Designing a nanobody against Drosophila melanogaster Stellate protein CG33237

Target, Stellate protein CG33237: MSSSQNNNSSWIDWFLGIKGNQFLCRVPTDYVQDTFNQMGLEYFSEILDVILKPVIDSSSGLLYGDEKKWYGMIHARYIRSERGLIAMHRKYMRGDFGSCPNISCDRQNTLPVGLSAVWGKSTVKIHCPRCKSNFHPKSDTQLDGAMFGPSFPDIFFSLLPNLTSPLDDPRT

Starting nanobody: ELQLVESGGGLVQAGGSLTVSCAASGDSFSLYSMGWSRQAPGKERELVAEIGVGGGTKYADTVKGRFTISRDNAKNTLYLQMNSLKPEDTAMYYCAATSPEEPFLLDHWGQGTQVTVSG

Modelled complex:
């Protein structure tokens, strides 16, 4: 009982624990519950109940597709917020998103990007800030690119000096 | 880029009415879903009303039946008609906009407009 409860205490915990989902950051519960952040999202109250509840295998299995899309949309908003940029910066510095496959970029750490903000158009790619190109990630992630969107790397790297230590941190 | 400016706030007695406005410029106003949020000192912000591109509206339970959101696409203006005002409605009111195609377009960078309900 004890070890399995830690991995599956909520839908968010379960979802982030799936192999291949490590590009995602955790959206805090208070961010999800803030009605301002819910603006324009359909069926939010029903989906919020499912997302914040413990995972129930047989009774909730028929709605996981809708929850994934909703979490992806709120995630795309969150990573553009001050708190979300800080969270993604920590993951970036750890190398969570892999490195540039271009040999001349000297294993430059990459950032996730979606080629479209529209759900279902393409899977997530990795963006190299050195060569400014997008690549397929080496991991076989199946995340929708809309979970990150096309503008995320430009926003992240334009604000990077505000998120990092002074100039003794040698990035490219 | 859509720019938003709030106006029309002020001091009003409990039970009274007030309309606040949000003037939009820069981009095609009619393509955005619009909303009003409010924040009182020491409280969490709250989305009180939203109106979609097609005109559909949603309200927070705290204001339902008392507040009416509307938009005038010809004037690029969003309105919030507030009736039966209570002291609990005292807050800074901000307008916001979002598009289905841009998940980060929750914009409320104006100064807001203060509504104070006494009584």
């Amino acid at each position: 009982m004890s070890s399995s409860q830690n991995n599956n205490s909520s839908w968010i915990d379960w979802f982030l624990g799936i192999k291949g989902n490590q590009f995602l950051c955790r959206v805090p519960t208070d961010y999800v519950q803030d009605t301002f952040n819910q603006m324009g999202l359909e069926y939010f109250s029903e989906i919020l109940d499912v997302i914040l509840k413990p995972v129930i295998d047989s009774s909730s299995g028929l709605l996981y597709g809708d929850e994934k899309k909703w979490y992806g949309m709120i995630h795309a908003r969150y990573i553009r917020s001050e708190r979300g940029l800080i969270a993604m910066h920590r993951k970036y510095m750890r190398g969570d998103f892999g490195s540039c496959p271009n040999i001349s970029c000297d294993r430059q750490n990459t950032l996730p990007v979606g080629l479209s903000a529209v759900w279902g158009k393409s899977t997530v790619k990795i963006h190299c800030p050195r060569c400014k190109s997008n690549f397929h990630p080496k991991s076989d992630t199946q995340l929708d690119g809309a979970m990150f969107g096309p503008s995320f790397p430009d926003i992240f790297f334009s604000l990077l000096p505000n998120l990092t230590s002074p100039l003794d941190d040698p990035r490219t | 880029e859509l720019q938003l400016v709030e106006s029309g706030g002020g001091l009003v007695q409990a039970g009274g009415s007030l309309t606040v406005s949000c003037a939009a410029s820069g981009d095609s106003f009619s393509l955005y879903s619009m909303g009003w949020s409010r924040q009182a000192p020491g409280k969490e912000r709250e989305l009180v009303a939203e109106i979609g591109v097609g005109g559909g509206t949603k309200y927070a339970d705290t204001v339902k039946g008392r507040f009416t959101i509307s938009r005038d696409n010809a004037k690029n203006t969003l309105y919030l008609q507030m009736n039966s005002l209570k002291p609990e409605d005292t807050a800074m009111y901000y307008c916001a906009a979002t598009s289905p195609e841009e998940p980060f377009l929750l914009d409320h960078w104006g100064q807001g407009t203060q509504v104070t309900v006494s009584g």

All structures and binding outcomes here are computed predictions, with nothing measured in the laboratory.

1. Is L105Y, in the binder's CDR3 loop, predicted to leave binding better or worse than in the starting design? Result: Worse. L105 has no steady contact with the target, and with tyrosine there the binder cannot be placed with confidence, so the contacts offer no explanation. The starting design remains the parent, the best design so far, on which the next round builds.

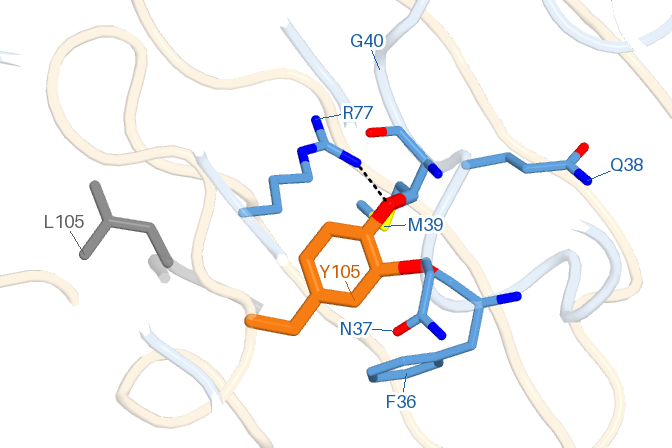
L105Y near target F36, N37, M39 and R77, with the old binder laid onto the new pose, the old side chain gray, the new one orange and target residues blue. Throughout, dashed lines are the polar contacts of just the one model drawn; only those that persist from model to model count as bonds in the text.

2. In what direction, if any, does F104A in CDR3 move predicted binding? Result: Upward. F104 rests against target R80, while the much smaller alanine fits against both A76 and R80. Binder E102 gains contacts with target A117 and P150 and a hydrogen bond to the S151 backbone, although binder H108 loses its packing against target F36. Removing the ring may let the loop settle closer to this helix. F104A is carried forward.

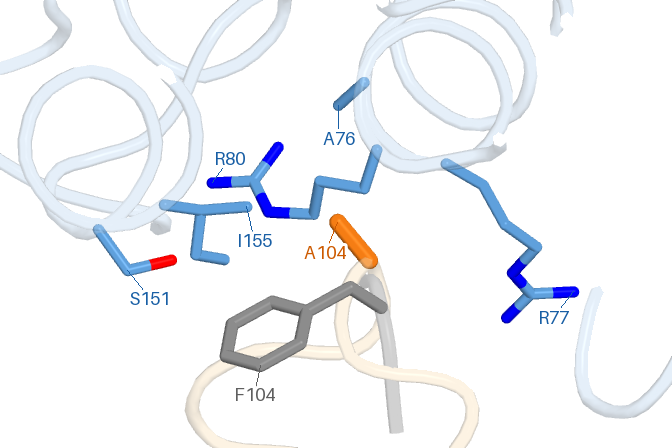
F104A beside target A76, R77, R80, S151 and I155.

3. Does T98K in CDR3 reduce the binder's predicted affinity? Result: Yes, it seems to fall sharply. T98 lies against target M39, and the lysine variant yields no reliable pose. A plausible inference is that a long, charged side chain cannot be accommodated beside this nonpolar methionine. The parent keeps T98.

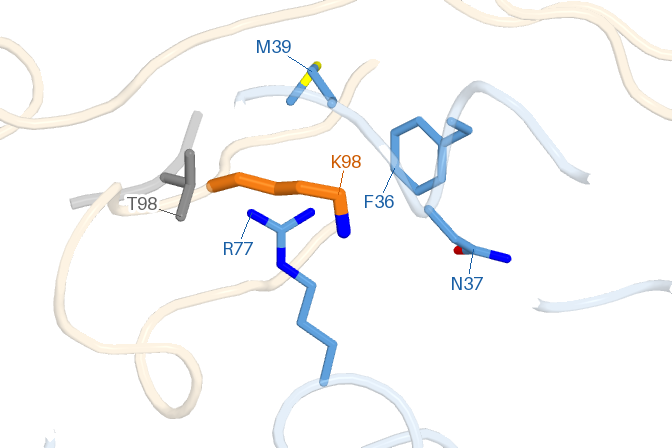
T98K with target F36, N37, M39 and R77.

4. Is the binder expected to bind better or worse than the parent with T98V? Result: Slightly better. Valine has nearly the shape of threonine, with a methyl in place of the hydroxyl, and keeps the contact with target M39. A fully nonpolar surface probably suits methionine better. There are losses elsewhere: binder L47 gives up its backbone hydrogen bond to target T35, and binder E102 and L106 part from target A117 and M39, respectively. T98V joins the parent.

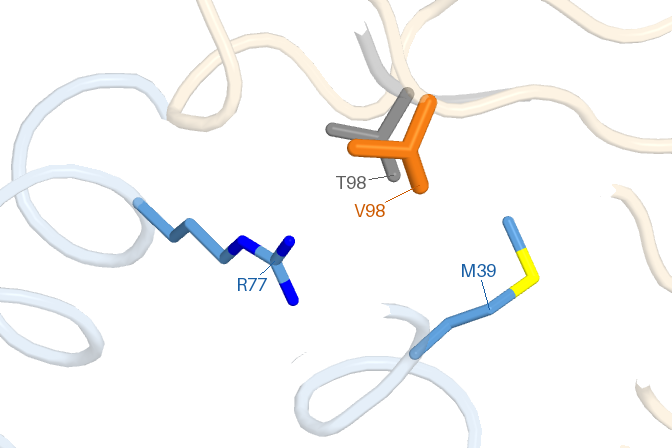
T98V beside target M39 and R77.

5. Which way, if any, do the CDR3 substitutions P103L and L105Y together move modelled binding? Result: Neither way; it stays about level. L103 keeps the backbone hydrogen bond that proline makes to target R77 and adds nonpolar contacts with target L41, W70 and M73. Where L105 only grazes target R80, S151 and I155, Y105 lies against R80 and A117 and hydrogen bonds to S151. However, binder E102 loses its salt bridge to R80 and its hydrogen bond to S151, binder A104 leaves target A76, and binder E44 comes near the similarly charged target D34. Gains and losses may cancel, and the parent is unchanged.

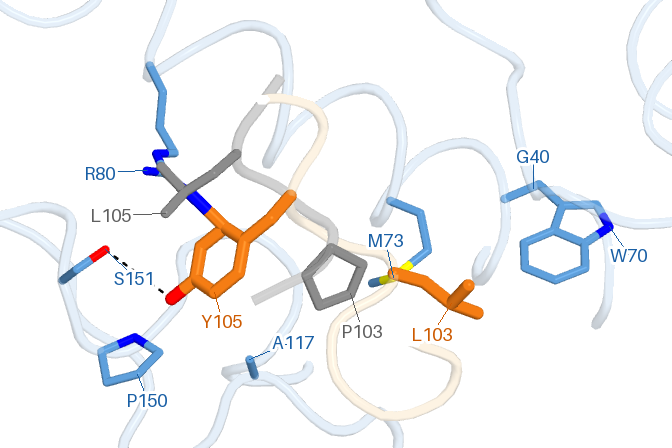
P103L and L105Y among target W70, M73, R80, A117 and S151.

6. Does combining P103L, L105Y and L106I in CDR3 reduce predicted affinity? Result: No, it seems to increase. L103 and Y105 make the same contacts as in round 5, and binder E102 loses the same polar bonds. L106 touches target F36, N37 and R77, whereas I106 touches F36, M39 and R77, exchanging a polar neighbor for a nonpolar one. Binder A104 also gains a backbone hydrogen bond to target R80. Only L106I separates this round from round 5, so it tips the balance in this setting, perhaps because isoleucine's branching fits better against F36 and M39. All three substitutions are kept.

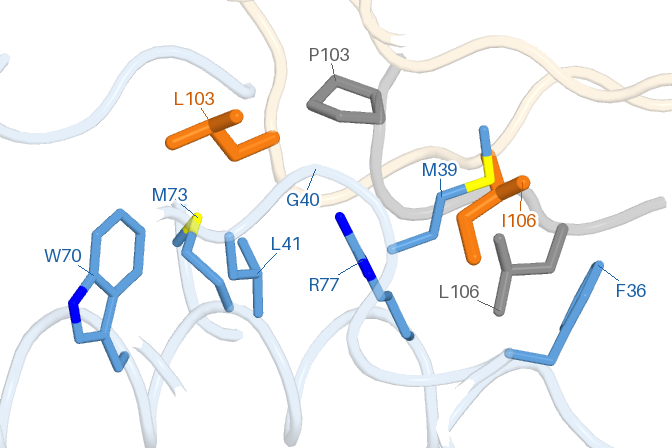
L106I and P103L with target F36, M39, L41, W70, M73 and R77.

7. Does A104Q in CDR3 leave computed binding better or worse than the parent's? Result: Neither; it looks about equal. A104 offers a backbone hydrogen bond to target R80. Glutamine instead reaches target A76 and A117 and hydrogen bonds to the backbones of A117 and A146. These bonds may only repay the cost of immobilizing a flexible polar side chain and stripping away its water. A104 stays.

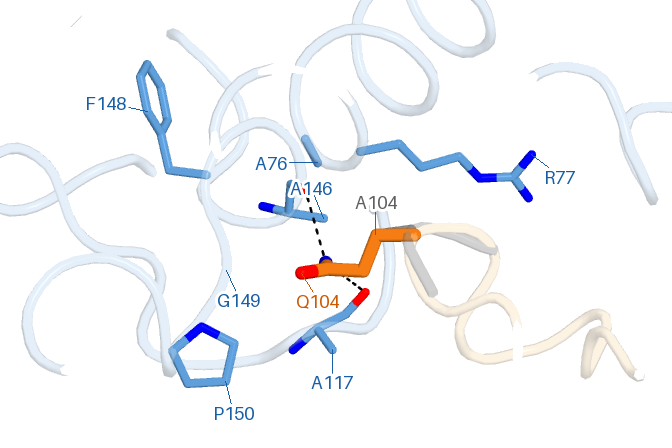
A104Q with target A76, R77, A117 and A146.

8. In what direction, if any, does G52P in CDR2 move predicted binding? Result: Upward. Neither glycine nor proline makes steady contact with the target here, so contacts do not explain the gain. Replacing the very flexible glycine may help hold the loop in a useful shape. G52P is carried forward.

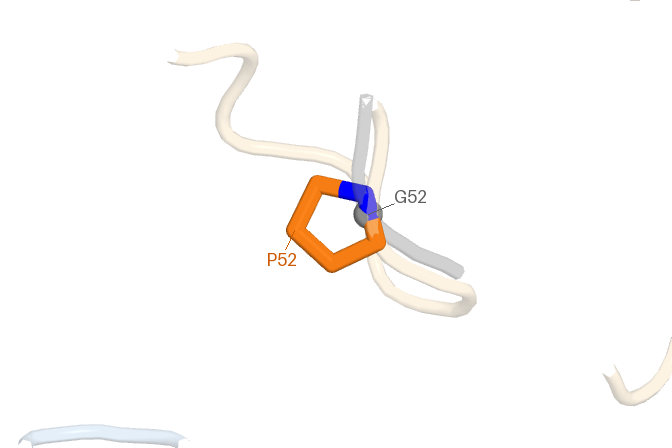
G52P, with no target residue near enough to draw.

9. Does H108Y in CDR3 lower the expected affinity? Result: No, it seems steady. Histidine only brushes target F36, while tyrosine packs against it, and binder E44 is no longer close to the like charge of target D34. Both changes look favorable, so the contacts leave the lack of improvement unexplained. The parent retains H108.

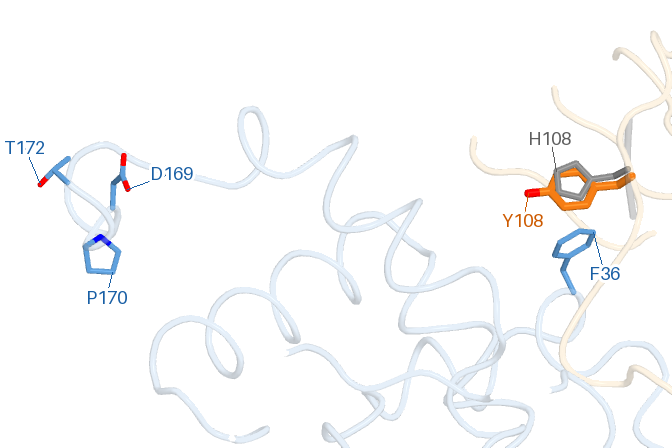
H108Y near target F36, D169, P170 and T172.

10. With A97Y in CDR3, is modelled binding better or worse than the parent's? Result: Neither; the two look much alike. Like alanine, tyrosine hardly reaches target M39, which suggests that its ring points away from the interface. Binder P52 and G54 pick up contacts with target E42, while binder I106 trades target F36 for N37. A97Y is not kept.

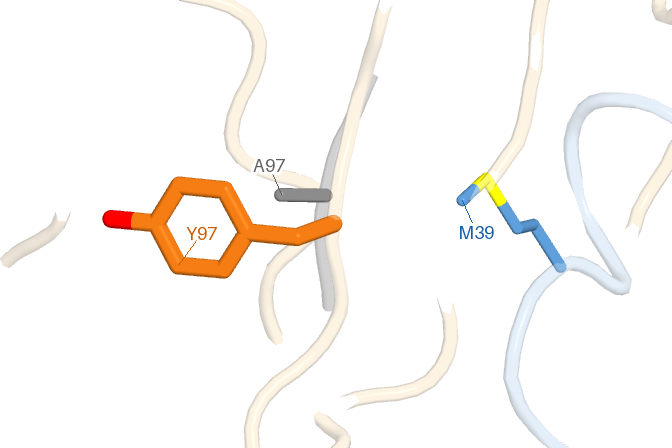
A97Y beside target M39.

11. Which way, if any, does S99H in CDR3 shift computed binding? Result: Slightly upward. Neither serine nor histidine has a steady partner on the target, and the only contact change is that binder E102 stops touching target A117. That does not account for the small gain. S99H enters the parent.

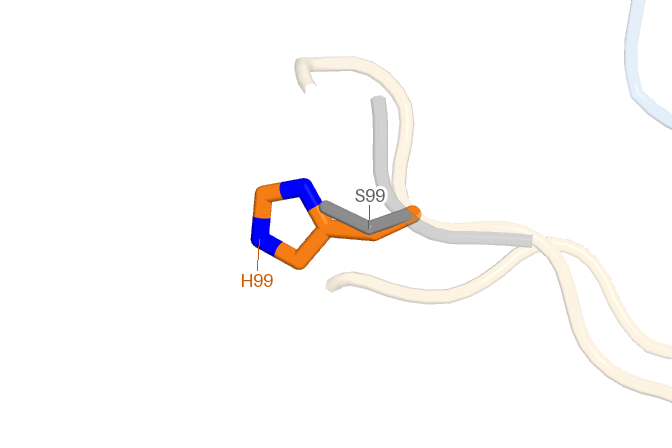
S99H, with no target residue close enough to show.

12. Do P52A in CDR2 and P100A in CDR3 together reduce predicted affinity? Result: No, it seems to rise slightly. Neither position touches the target consistently, before or after, so the cause is unclear and neither substitution can be credited alone. The outcome does suggest that position 52 has no strict need for proline, and alanine also restricts the backbone more than glycine does. Both substitutions are kept.

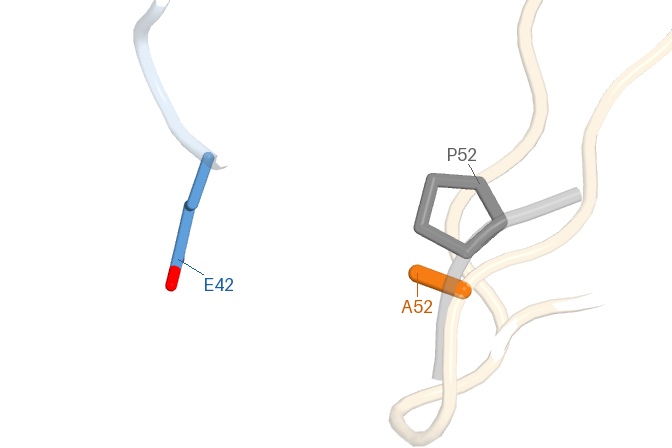
P52A near target E42.

13. Is G35I in CDR1 predicted to leave binding better or worse than the parent's? Result: Worse. Binder G35 scarcely meets target M39, whereas isoleucine presses against it. Binder L47 switches from target F36 to M39, binder E50 loses its packing against M39, and binder A96 loses F36. Binder Y105 gains target P150, but the added bulk at position 35 appears to disrupt more useful packing than it creates. The parent keeps G35.

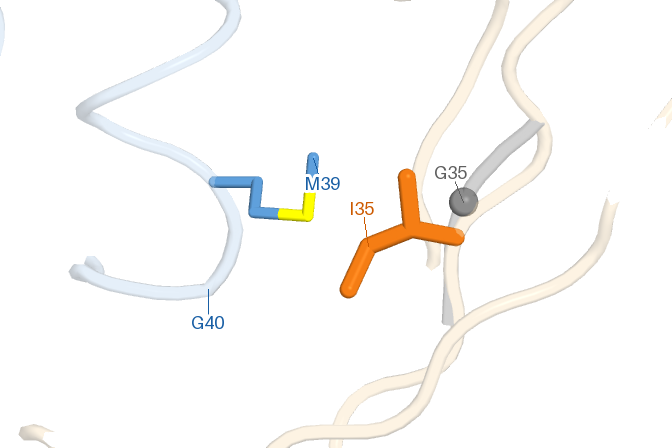
G35I beside target M39 and G40.

14. In what direction, if any, does V98F in CDR3 move modelled binding? Result: Steeply downward. Phenylalanine touches target M39 and G40, as valine does, but the binder shifts its pose. Binder L47 and A96 lose target F36, binder E50 loses M39, and binder E44 approaches the like charge of target D34. New contacts from binder L47 to M39 and binder L103 to target A76 do not compensate. Taken with the threonine, lysine and valine variants, this suggests a site with room only for a compact side chain. V98 stays.

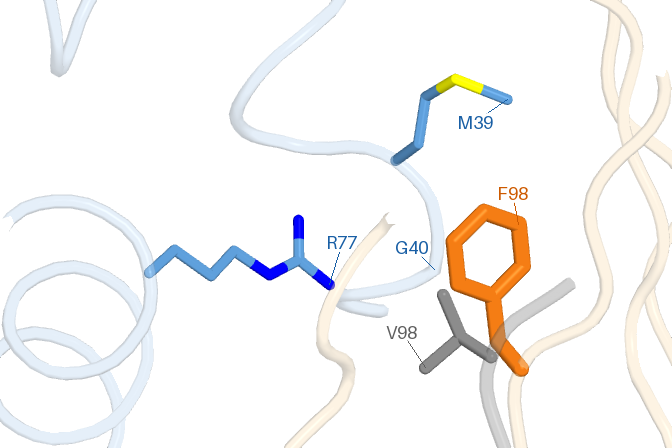
V98F with target M39, G40 and R77.

The best design overall comes from round 12. It carries G52A, T98V, S99H, P100A, P103L, F104A, L105Y and L106I, has a confidently modelled interface, and is predicted to bind far better than the starting nanobody.

Final nanobody: ELQLVESGGGLVQAGGSLTVSCAASGDSFSLYSMGWSRQAPGKERELVAEIAVGGGTKYADTVKGRFTISRDNAKNTLYLQMNSLKPEDTAMYYCAAVHAEELAYIDHWGQGTQVTVSG

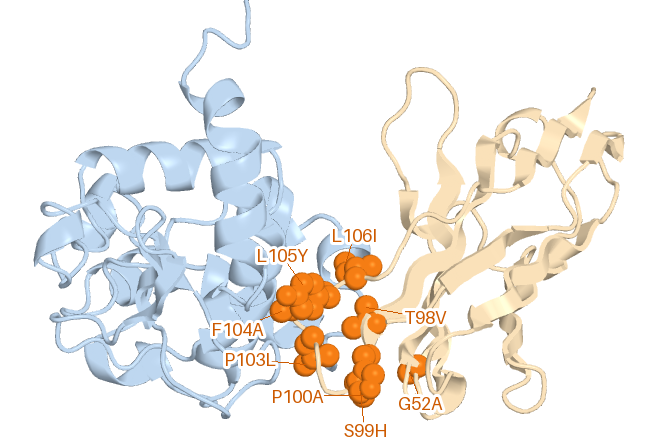
The whole final complex, with the target pale blue, the binder pale orange and side chains that differ from the start as orange spheres.

The predictions favor a binder that fits closely around target F36 and M39. Binder framework residues S37, R45 and L47 join A96, I106 and H108 against F36, while binder E50, A96, V98 and I106 surround M39, and E50 hydrogen bonds to the target G40 backbone. Compact side chains are preferred here: valine at 98, isoleucine at 106, and glycine over isoleucine at 35.

The rest of the modelled interface rests on binder positions 103 to 105. The favored combination, which comes out ahead when joined by I106, has a nonpolar leucine at 103 for target L41, W70 and M73, and a tyrosine at 105 that meets target R80 and A117 and hydrogen bonds to S151. Alanine suffices at 104, and the backbone at 103 and 104 bonds to target R77 and R80. Away from direct contact, the predictions prefer proline or alanine to glycine at 52, the alanine tested only alongside A100, and slightly prefer histidine at 99.

The predictions argue against lysine or phenylalanine at 98, isoleucine at 35, phenylalanine at 104, and L105Y alone in the starting loop. Larger side chains at 97 and 108 bring no predicted benefit. Above all, they favor preserving the fit around target F36 and M39 over adding bulk there.